The target was acylphosphatase from Pseudomonadota.

Target sequence: MSRVTLHLVIHGRVQGVFFRESMRQQAVQLNIHGWTQNRDDGTVEAVIQGSAESVSKLLEWAQHGPPLAKVTRIDQDAASGDWLTFEIRPSSA

Starting nanobody, numbered sequentially along the chain: QLQLVESGGGLVQAGGSMRLSCAASRNPRNVAYGWHRQAPGKQRELVAKIRDSEIYYADSVKGRFTISRDNTKNTVYLQMNSLKVEDTAVYYCAADVVRESTDYWGQGTQVTVSS

Predicted starting complex, target first:
């Protein structure tokens, strides 16, 4: 089955609102794999991999994010790789 | 590193009240604090969160629970009133700090509401 993999950079008031934890919960519900992290420039970065339908649903959720978030822009690009889980980085150690 | 230490959990009768406290080891400039809970067999869920003066409550607790922050004590509180058996869970204090790569979680405190 072909998968869609997207790289996202999410702009706005998106750090310090539990965006990453909320995205992880959405990803688990949608069987999406990848990762999310805070960047030093204040954005939330993510890779999301799954079916086209699930990726589209997660992207729709990300336009608004969790309560108290204010998403202003999402930059997205096609990406590659294989992920077996969804994680908040850098807690991979 | 930010350490979060919860206190105040325990056994309470339905209809009763309980206050949870979360002491933070430092005072980050841009941070959200939240209380999450996890009941047996369920996914961890957000109960309430606070960032500056902005507050959010889950629908299941709105009107019964109050989150507050005392910056002089570096402490976040969850006042839980009109408790129901359904509120039984492990309650976790959490922090999401702007420009930090790790979110922070306390060890959790058990709240048990008896009928």
């Amino acid at each position: 089955m072909s998968r869609v993999t997207l790289h996202l950079v999410i702009h706005g008031r998106v750090q310090g609102v539990f965006f990453r934890e909320s995205m992880r919960q959405q990803a688990v519900q949608l069987n999406i794999h990848g990762w999310t992290q805070n960047r030093d420039d204040g954005t939330v970065e993510a890779v999301i991999q799954g079916s086209a339908e699930s990726v589209s649903k997660l992207l729709e959720w990300a336009q608004h994010g969790p309560p108290l978030a204010k998403v202003t822009r999402i930059d997205q690009d096609a990406a590659s790789g294989d992920w077996l889980t969804f994680e908040i980085r850098p807690s991979s150690a | 590193q930010l350490q979060l230490v919860e206190s105040g959990g325990g056994l309470v009768q339905a209809g009763g009240s309980m206050r949870l406290s979360c002491a933070a080891s430092r005072n980050p400039r841009n941070v959200a604090y939240g209380w999450h809970r996890q009941a047996p067999g369920k996914q961890r869920e957000l109960v309430a969160k606070i960032r500056d003066s902005e507050i959010y409550y889950a629908d299941s607790v709105k009107g019964r629970f109050t989150i507050s922050r005392d910056n002089t004590k570096n402490t976040v509180y969850l006042q839980m009133n009109s408790l129901k058996v359904e509120d039984t869970a492990v309650y976790y204090c959490a922090a999401d700090v702007v420009r930090e790569s790790t979110d922070y979680w306390g060890q959790g405190t058990q709240v048990t509401v008896s009928s």

All structures and binding effects described here were computed, and none was measured.

## Variant 1: T102F

The swap T102F placed an aromatic ring in the binder's CDR3 loop, where Thr102 had only grazed the target's Arg20 and Pro90. Its effect on this binder was to lower predicted affinity sharply. The variant could not be placed on the target with confidence, so there were no reliable contacts to explain the loss. The starting sequence remained the working design.

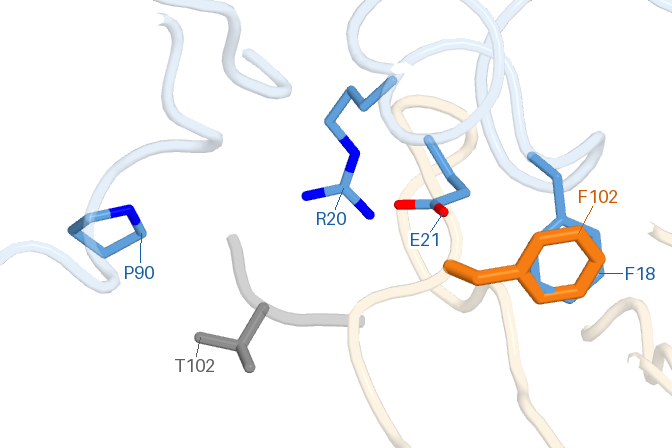
T102F, laid onto the earlier design's pose, with the old side chain in gray, the new one in orange and target residues Phe18, Arg20, Glu21 and Pro90 in blue. Throughout, dashed lines are the polar contacts of just the one model drawn; the text goes by what most predictions agree on, which may be fewer bonds.

## Variant 2: T102Y

T102Y replaced the same lightly engaged threonine with tyrosine. Taken on its own, the swap appeared about neutral for predicted binding, and it was not kept. Tyr102 only brushed the target's Arg20, while the binder's Asp103 gained a salt bridge to that arginine. Since tyrosine was tolerated, ring size alone was unlikely to explain the result with phenylalanine.

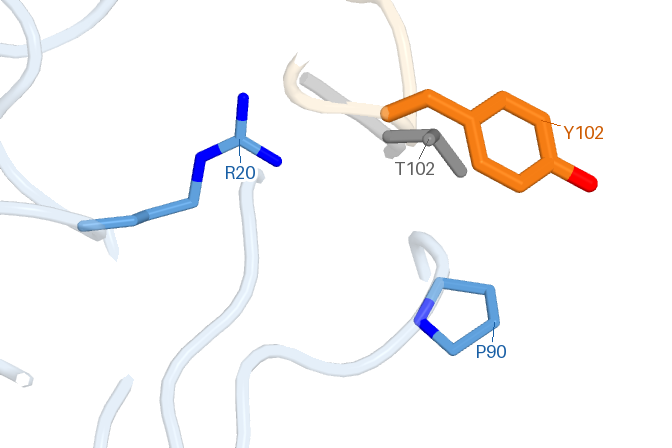
T102Y beside the target's Arg20 and Pro90.

## Variant 3: D96G

D96G removed the side chain of Asp96 in CDR3. This aspartate had hydrogen-bonded to the target's backbone at Gly16, Val17 and Phe18, rested against Gly16 and Phe18, and formed a salt bridge with Arg20. The swap was a large loss for predicted binding.

Gly96 kept only faint contact with that target loop. The binder's Ala32 and His36 also lost their packing with Phe18, and its Arg44 lost a salt bridge to the target's Glu21. New contacts from binder residues Leu46 and Asp103 did not compensate. A carboxylate can accept hydrogen bonds from successive backbone amides, and Asp96 probably anchored the loop in this way.

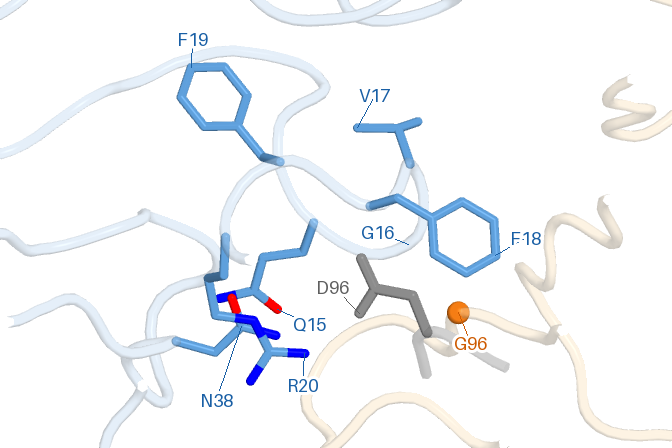
D96G with target residues Gln15 through Arg20 and Asn38.

## Variant 4: E54D, Y56M and D96V

This variant combined D96V with E54D and Y56M in CDR2. Besides the loop contacts of Asp96, it altered Glu54, which had paired with the target's Arg13 and lain against Leu68, and Tyr56, which had rested on the target's Pro67. Together the swaps greatly lowered predicted affinity, and no dependable pose emerged. Losing the Asp96 carboxylate was a plausible cause, given D96G, but the three effects could not be separated.

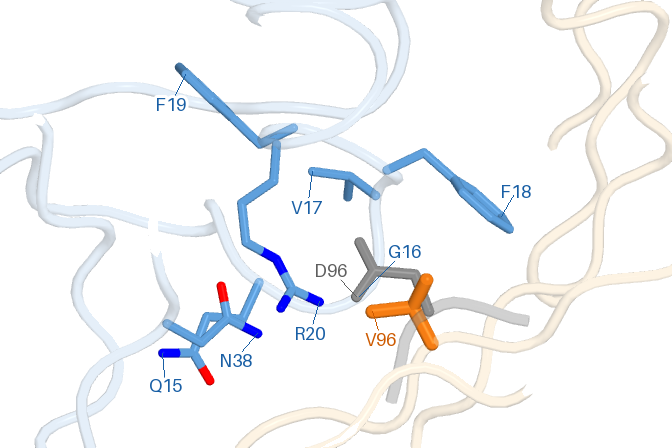
D96V with target residues Gln15 through Arg20 and Asn38.

## Variant 5: G34S, V97I and T102F

G34S in CDR1 was made alongside V97I and T102F in CDR3. All three original residues had made marginal contact with the target: Gly34 with Phe18, Val97 with Asn38, and Thr102 with Arg20 and Pro90. Taken as a set, the swaps appeared to favor binding in the predictions, and this variant became the working design.

Ser34 now sat against the target's Phe18, and Phe102 covered its Ile88, Arg89 and Pro90, while Ile97 remained peripheral. The binder's Asp103 gained contacts with Phe18 and Arg20, although some packing elsewhere was lost. Fuller burial of the target surface may have driven the gain, but this comparison could credit no single swap. T102F had been strongly unfavorable alone, so its effect apparently depended on its companions.

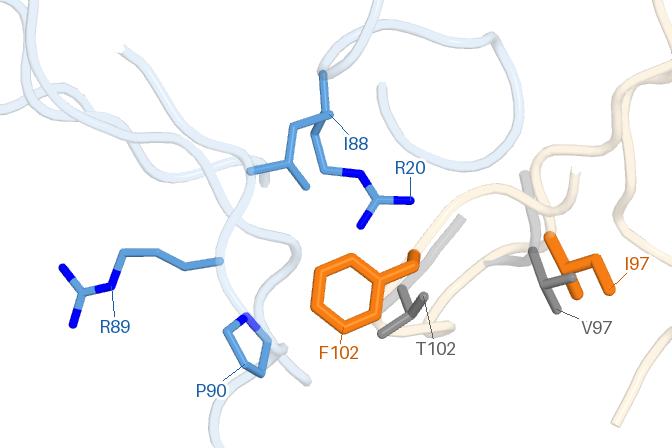
T102F and V97I with the target's Arg20, Ile88, Arg89 and Pro90.

## Variant 6: D96E

D96E lengthened by one methylene the binder side chain that held the target's Gly16 to Phe18 backbone and Arg20. The swap was a severe loss for modelled binding and left the pose uncertain. Negative charge was evidently not enough, and the site probably required the shorter reach of aspartate.

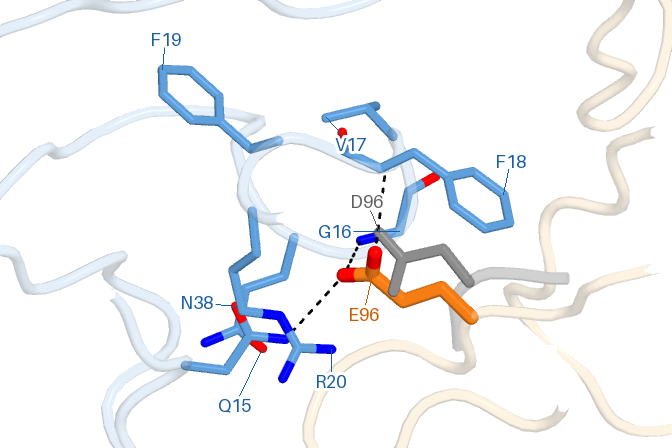
D96E with target residues Gln15 through Arg20 and Asn38.

## Variant 7: E100D

E100D shortened Glu100 in CDR3, whose backbone had hydrogen-bonded to the target's Arg20 and Asn38. The result was a steep fall in predicted affinity. Asp100 kept the bond to Asn38 but not the one to Arg20, and contacts elsewhere were both gained and lost. Because this position bound through its main chain, a change in loop conformation was a possible cause, though the contacts did not account well for so large an effect.

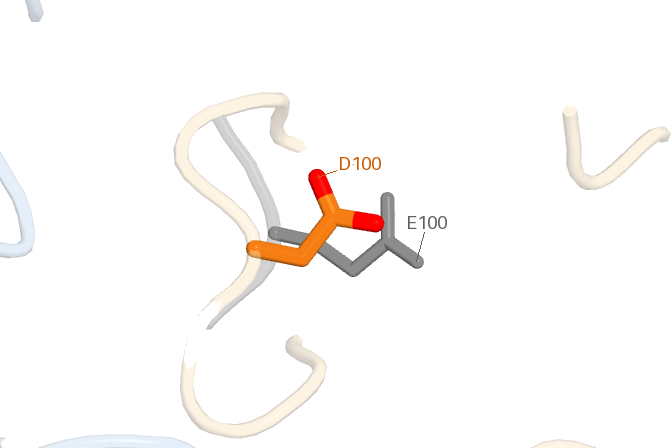
E100D, with no target residue near enough to be drawn.

## Variant 8: Y56M

Y56M exchanged the CDR2 tyrosine, which in the working design lay across the target's Pro67 and Leu68, for methionine. On its own, the swap appeared to disfavor computed binding strongly, and no reliable complex was obtained. Aromatic rings stack well against proline, and a flexible methionine may have been a poor substitute for that flat surface.

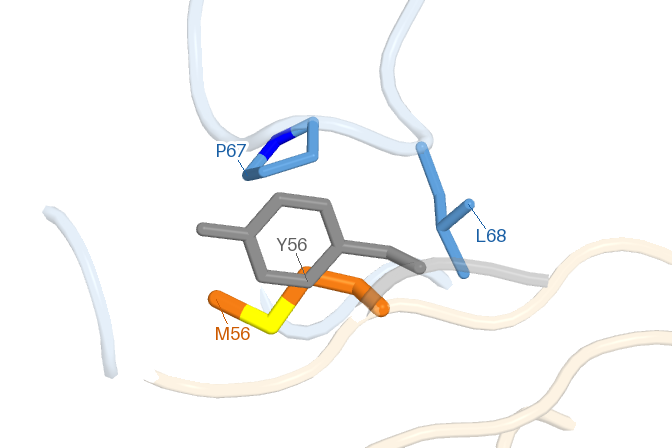
Y56M beside the target's Pro67 and Leu68.

## Variant 9: E54L

E54L removed the charge from the binder's Glu54, which had formed a salt bridge with the target's Arg13 and touched Leu68. The swap was a loss for predicted binding, though a milder one than the preceding losses. Leu54 preserved the contact with Leu68, which pointed to the missing salt bridge as the likely cost. The glutamate may also have eased repulsion between Arg13 and the binder's nearby Arg51.

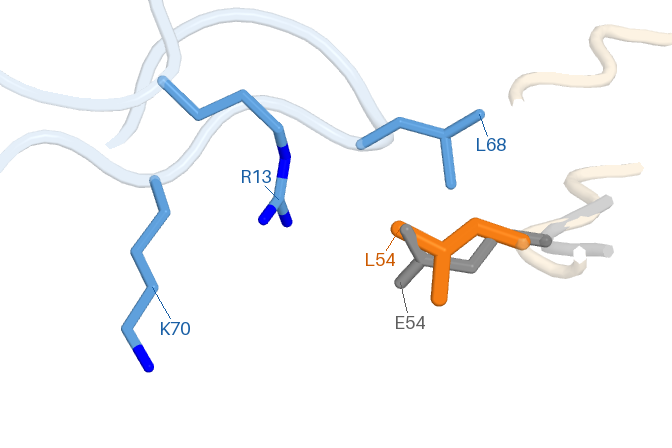
E54L with the target's Arg13, Leu68 and Lys70.

## Variant 10: S34W, E54L and I55V

Here E54L was joined by S34W and I55V. The binder's Ser34 had packed against the target's Phe18, Glu54 had engaged Arg13 and Leu68, and its neighbor Ile55 had just reached Leu68. The combination cut predicted affinity drastically and yielded no trustworthy pose. Tryptophan may have crowded Phe18, adding to the cost of E54L, but its effect was not isolated.

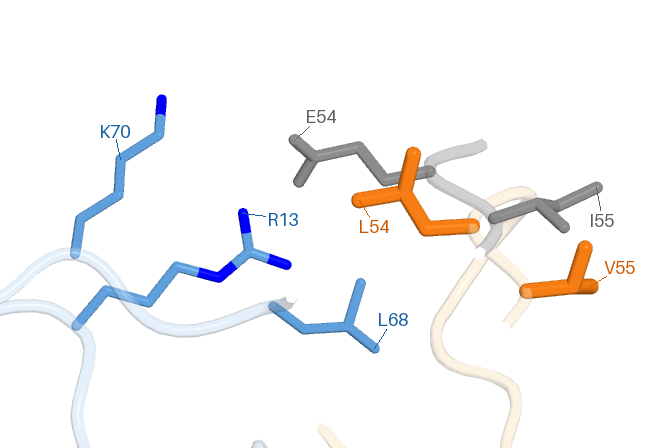
E54L and I55V with the target's Arg13, Leu68 and Lys70.

## Variant 11: Y56R, D96S and R99K

Y56R and D96S altered the binder residues facing, respectively, the target's Pro67 and Leu68 and its Gly16 to Phe18 loop. R99K changed a CDR3 arginine that had hydrogen-bonded to the target's Gln15 and Asp40. Taken together, the swaps appeared highly unfavorable for predicted binding, and the binder's placement was unresolved. Tyr56 and Asp96 had each been sensitive to single swaps, so either change might have sufficed, and R99K could not be judged.

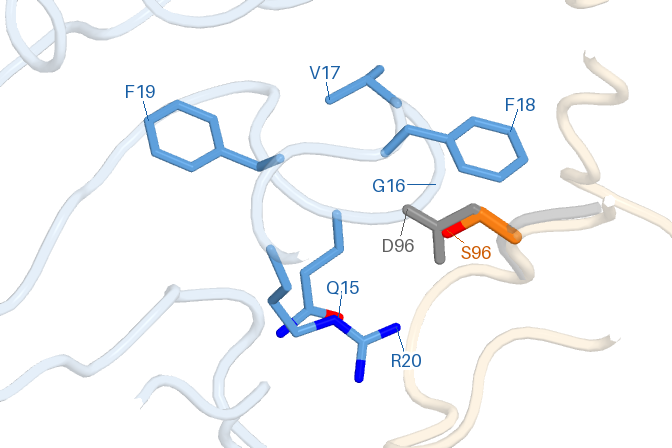
D96S with target residues Gln15 through Arg20.

## Variant 12: S101R

S101R put a long, charged side chain in place of Ser101 in CDR3. The serine had bonded through its backbone to the target's Arg20, touched Pro90 and hydrogen-bonded to the backbone of Ser91. The swap was a large loss for predicted binding. Arg101 kept the Arg20 and Pro90 contacts but lay against Ser91 without the hydrogen bond. That missing bond, perhaps with added positive charge near Arg20, was a likely reason.

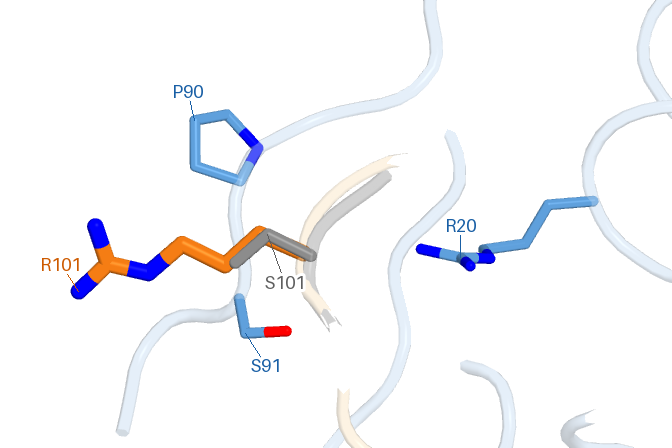
S101R with the target's Arg20, Pro90 and Ser91.

## Variant 13: R99G

R99G deleted the side chain of the binder's Arg99, which had reached the backbone of the target's Asp40 while its own backbone bonded to Gln15. The swap raised this binder's predicted affinity and was carried into the working design. Gly99 kept the Gln15 bond, lost the Asp40 bond and added nothing, so the contacts did not explain the gain. Glycine may have let CDR3 turn with less strain.

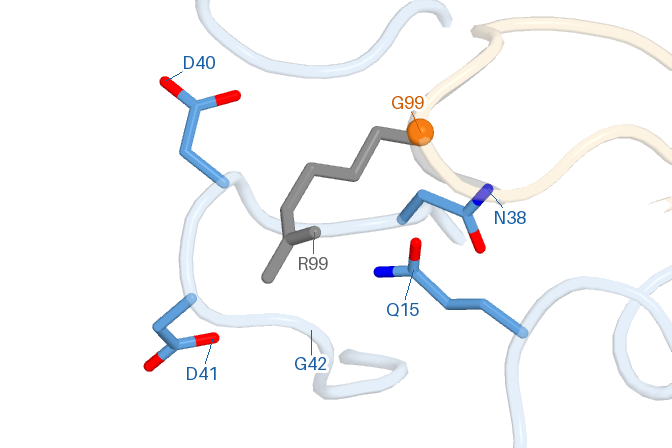
R99G with the target's Gln15, Asn38, Asp40, Asp41 and Gly42.

## Variant 14: S34G

S34G returned the CDR1 serine that adjoined the target's Phe18 to the original glycine. Taken alone, the reversal appeared to weaken modelled binding greatly. Gly34 scarcely reached Phe18, and the binder's Gln43, Glu100 and Ser101 lost hydrogen bonds to the target. This isolated one swap from variant 5 and suggested that, in this background, serine filled a small space beside the ring and helped seat the binder.

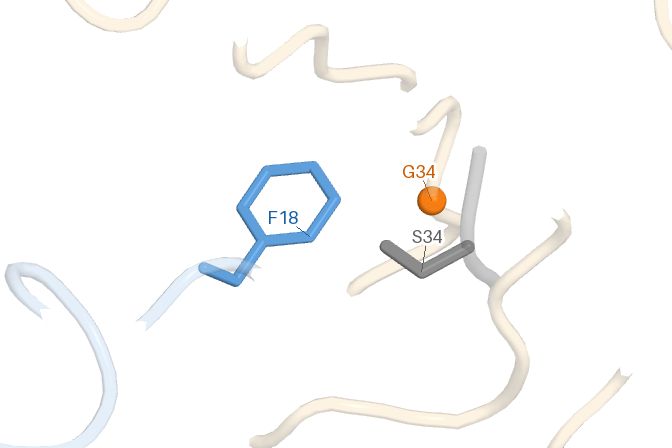
S34G beside the target's Phe18.

## Variant 15: R51G

R51G removed a CDR2 arginine that had hydrogen-bonded to the target's backbone at Gln15 and Gly16 and packed against Val17 and the like-charged Arg13. The swap was a heavy loss for predicted binding. Gly51 made only glancing contact with the target's Leu68, and the binder's Asp96 lost its bond to Gly16. The arginine's hold on the loop apparently outweighed any repulsion from Arg13.

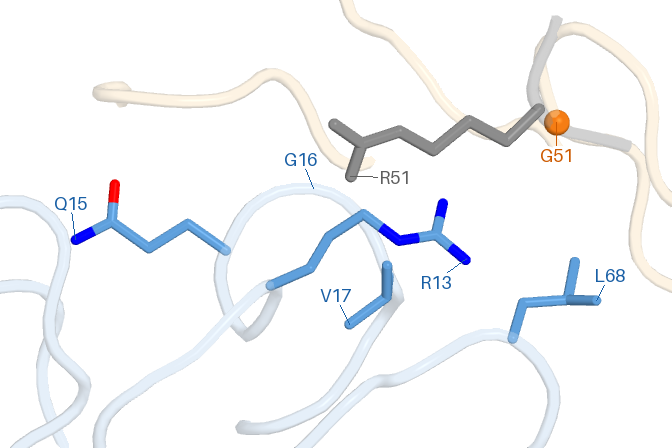
R51G with the target's Arg13, Gln15, Gly16, Val17 and Leu68.

## Variant 16: K49V

K49V replaced Lys49 in CDR2, which had hydrogen-bonded to the target's backbone at Val17 and Pro67 and lain against Phe18 and Leu68. Its effect was to raise predicted affinity, and the swap was kept. Val49 gave up the hydrogen bonds but retained the packing. The binder's His36 regained contact with Phe18 and its Gln43 met the target's Val28, while its Tyr56 lost contact with Leu68. Burying a charge is costly, so a compact hydrophobic residue probably suited this nonpolar patch better.

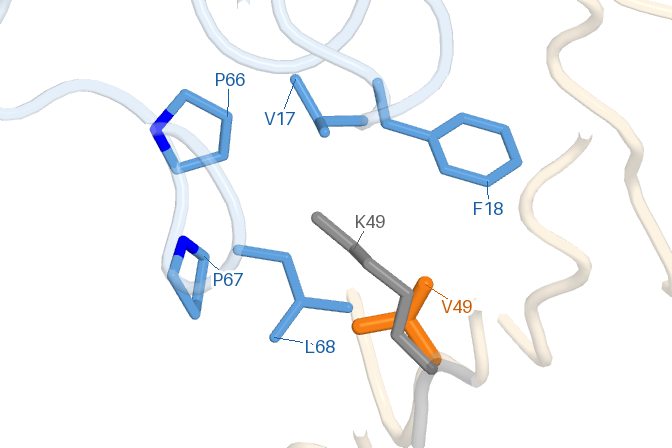
K49V with the target's Val17, Phe18, Pro66, Pro67 and Leu68.

## The final design and what the target favored

The best design overall carried G34S, K49V, V97I, R99G and T102F. Its predicted binding was far better than that of the starting nanobody, and its interface was modelled with confidence.

Final sequence: QLQLVESGGGLVQAGGSMRLSCAASRNPRNVAYSWHRQAPGKQRELVAVIRDSEIYYADSVKGRFTISRDNTKNTVYLQMNSLKVEDTAVYYCAADIVGESFDYWGQGTQVTVSS

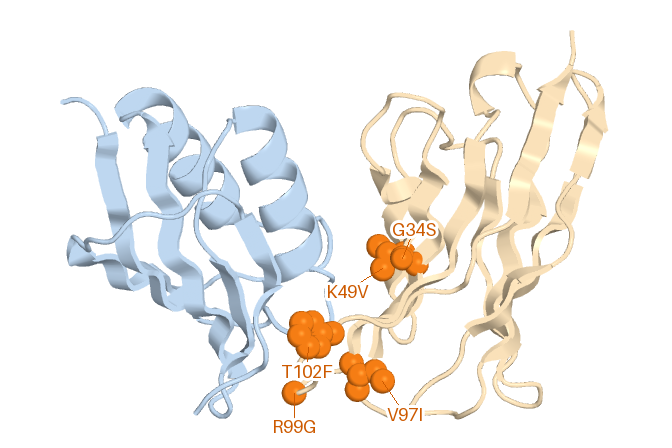
The whole final complex, with the target in pale blue, the binder in pale orange and the side chains that differ from the start as orange spheres.

The predictions favored a binder that held the backbone of the target's Gln15 to Phe18 loop with Asp96 and Arg51. Around the target's Phe18, they preferred compact side chains, with serine over glycine at binder position 34 and valine over lysine at 49. They also favored Tyr56 against the target's Pro67 and an acidic Glu54 opposite its Arg13. In CDR3, the preferred run was Gly99, Glu100 and Ser101, all bonding through their main chain. Phe102 covered the target's Ile88 to Pro90, but was favored only in combination with Ser34 and Ile97, and the contribution of Ile97 was never isolated.

The predictions argued against replacing Asp96, stripping the side chain from Arg51, removing the ring at 56 or the charge at 54, and placing arginine at 101. Less certainly, they disfavored bulk at 34. Even the charge-preserving swaps at 96 and 100 carried large predicted costs, which suggested that this target required a precise geometric fit as well as complementary charge.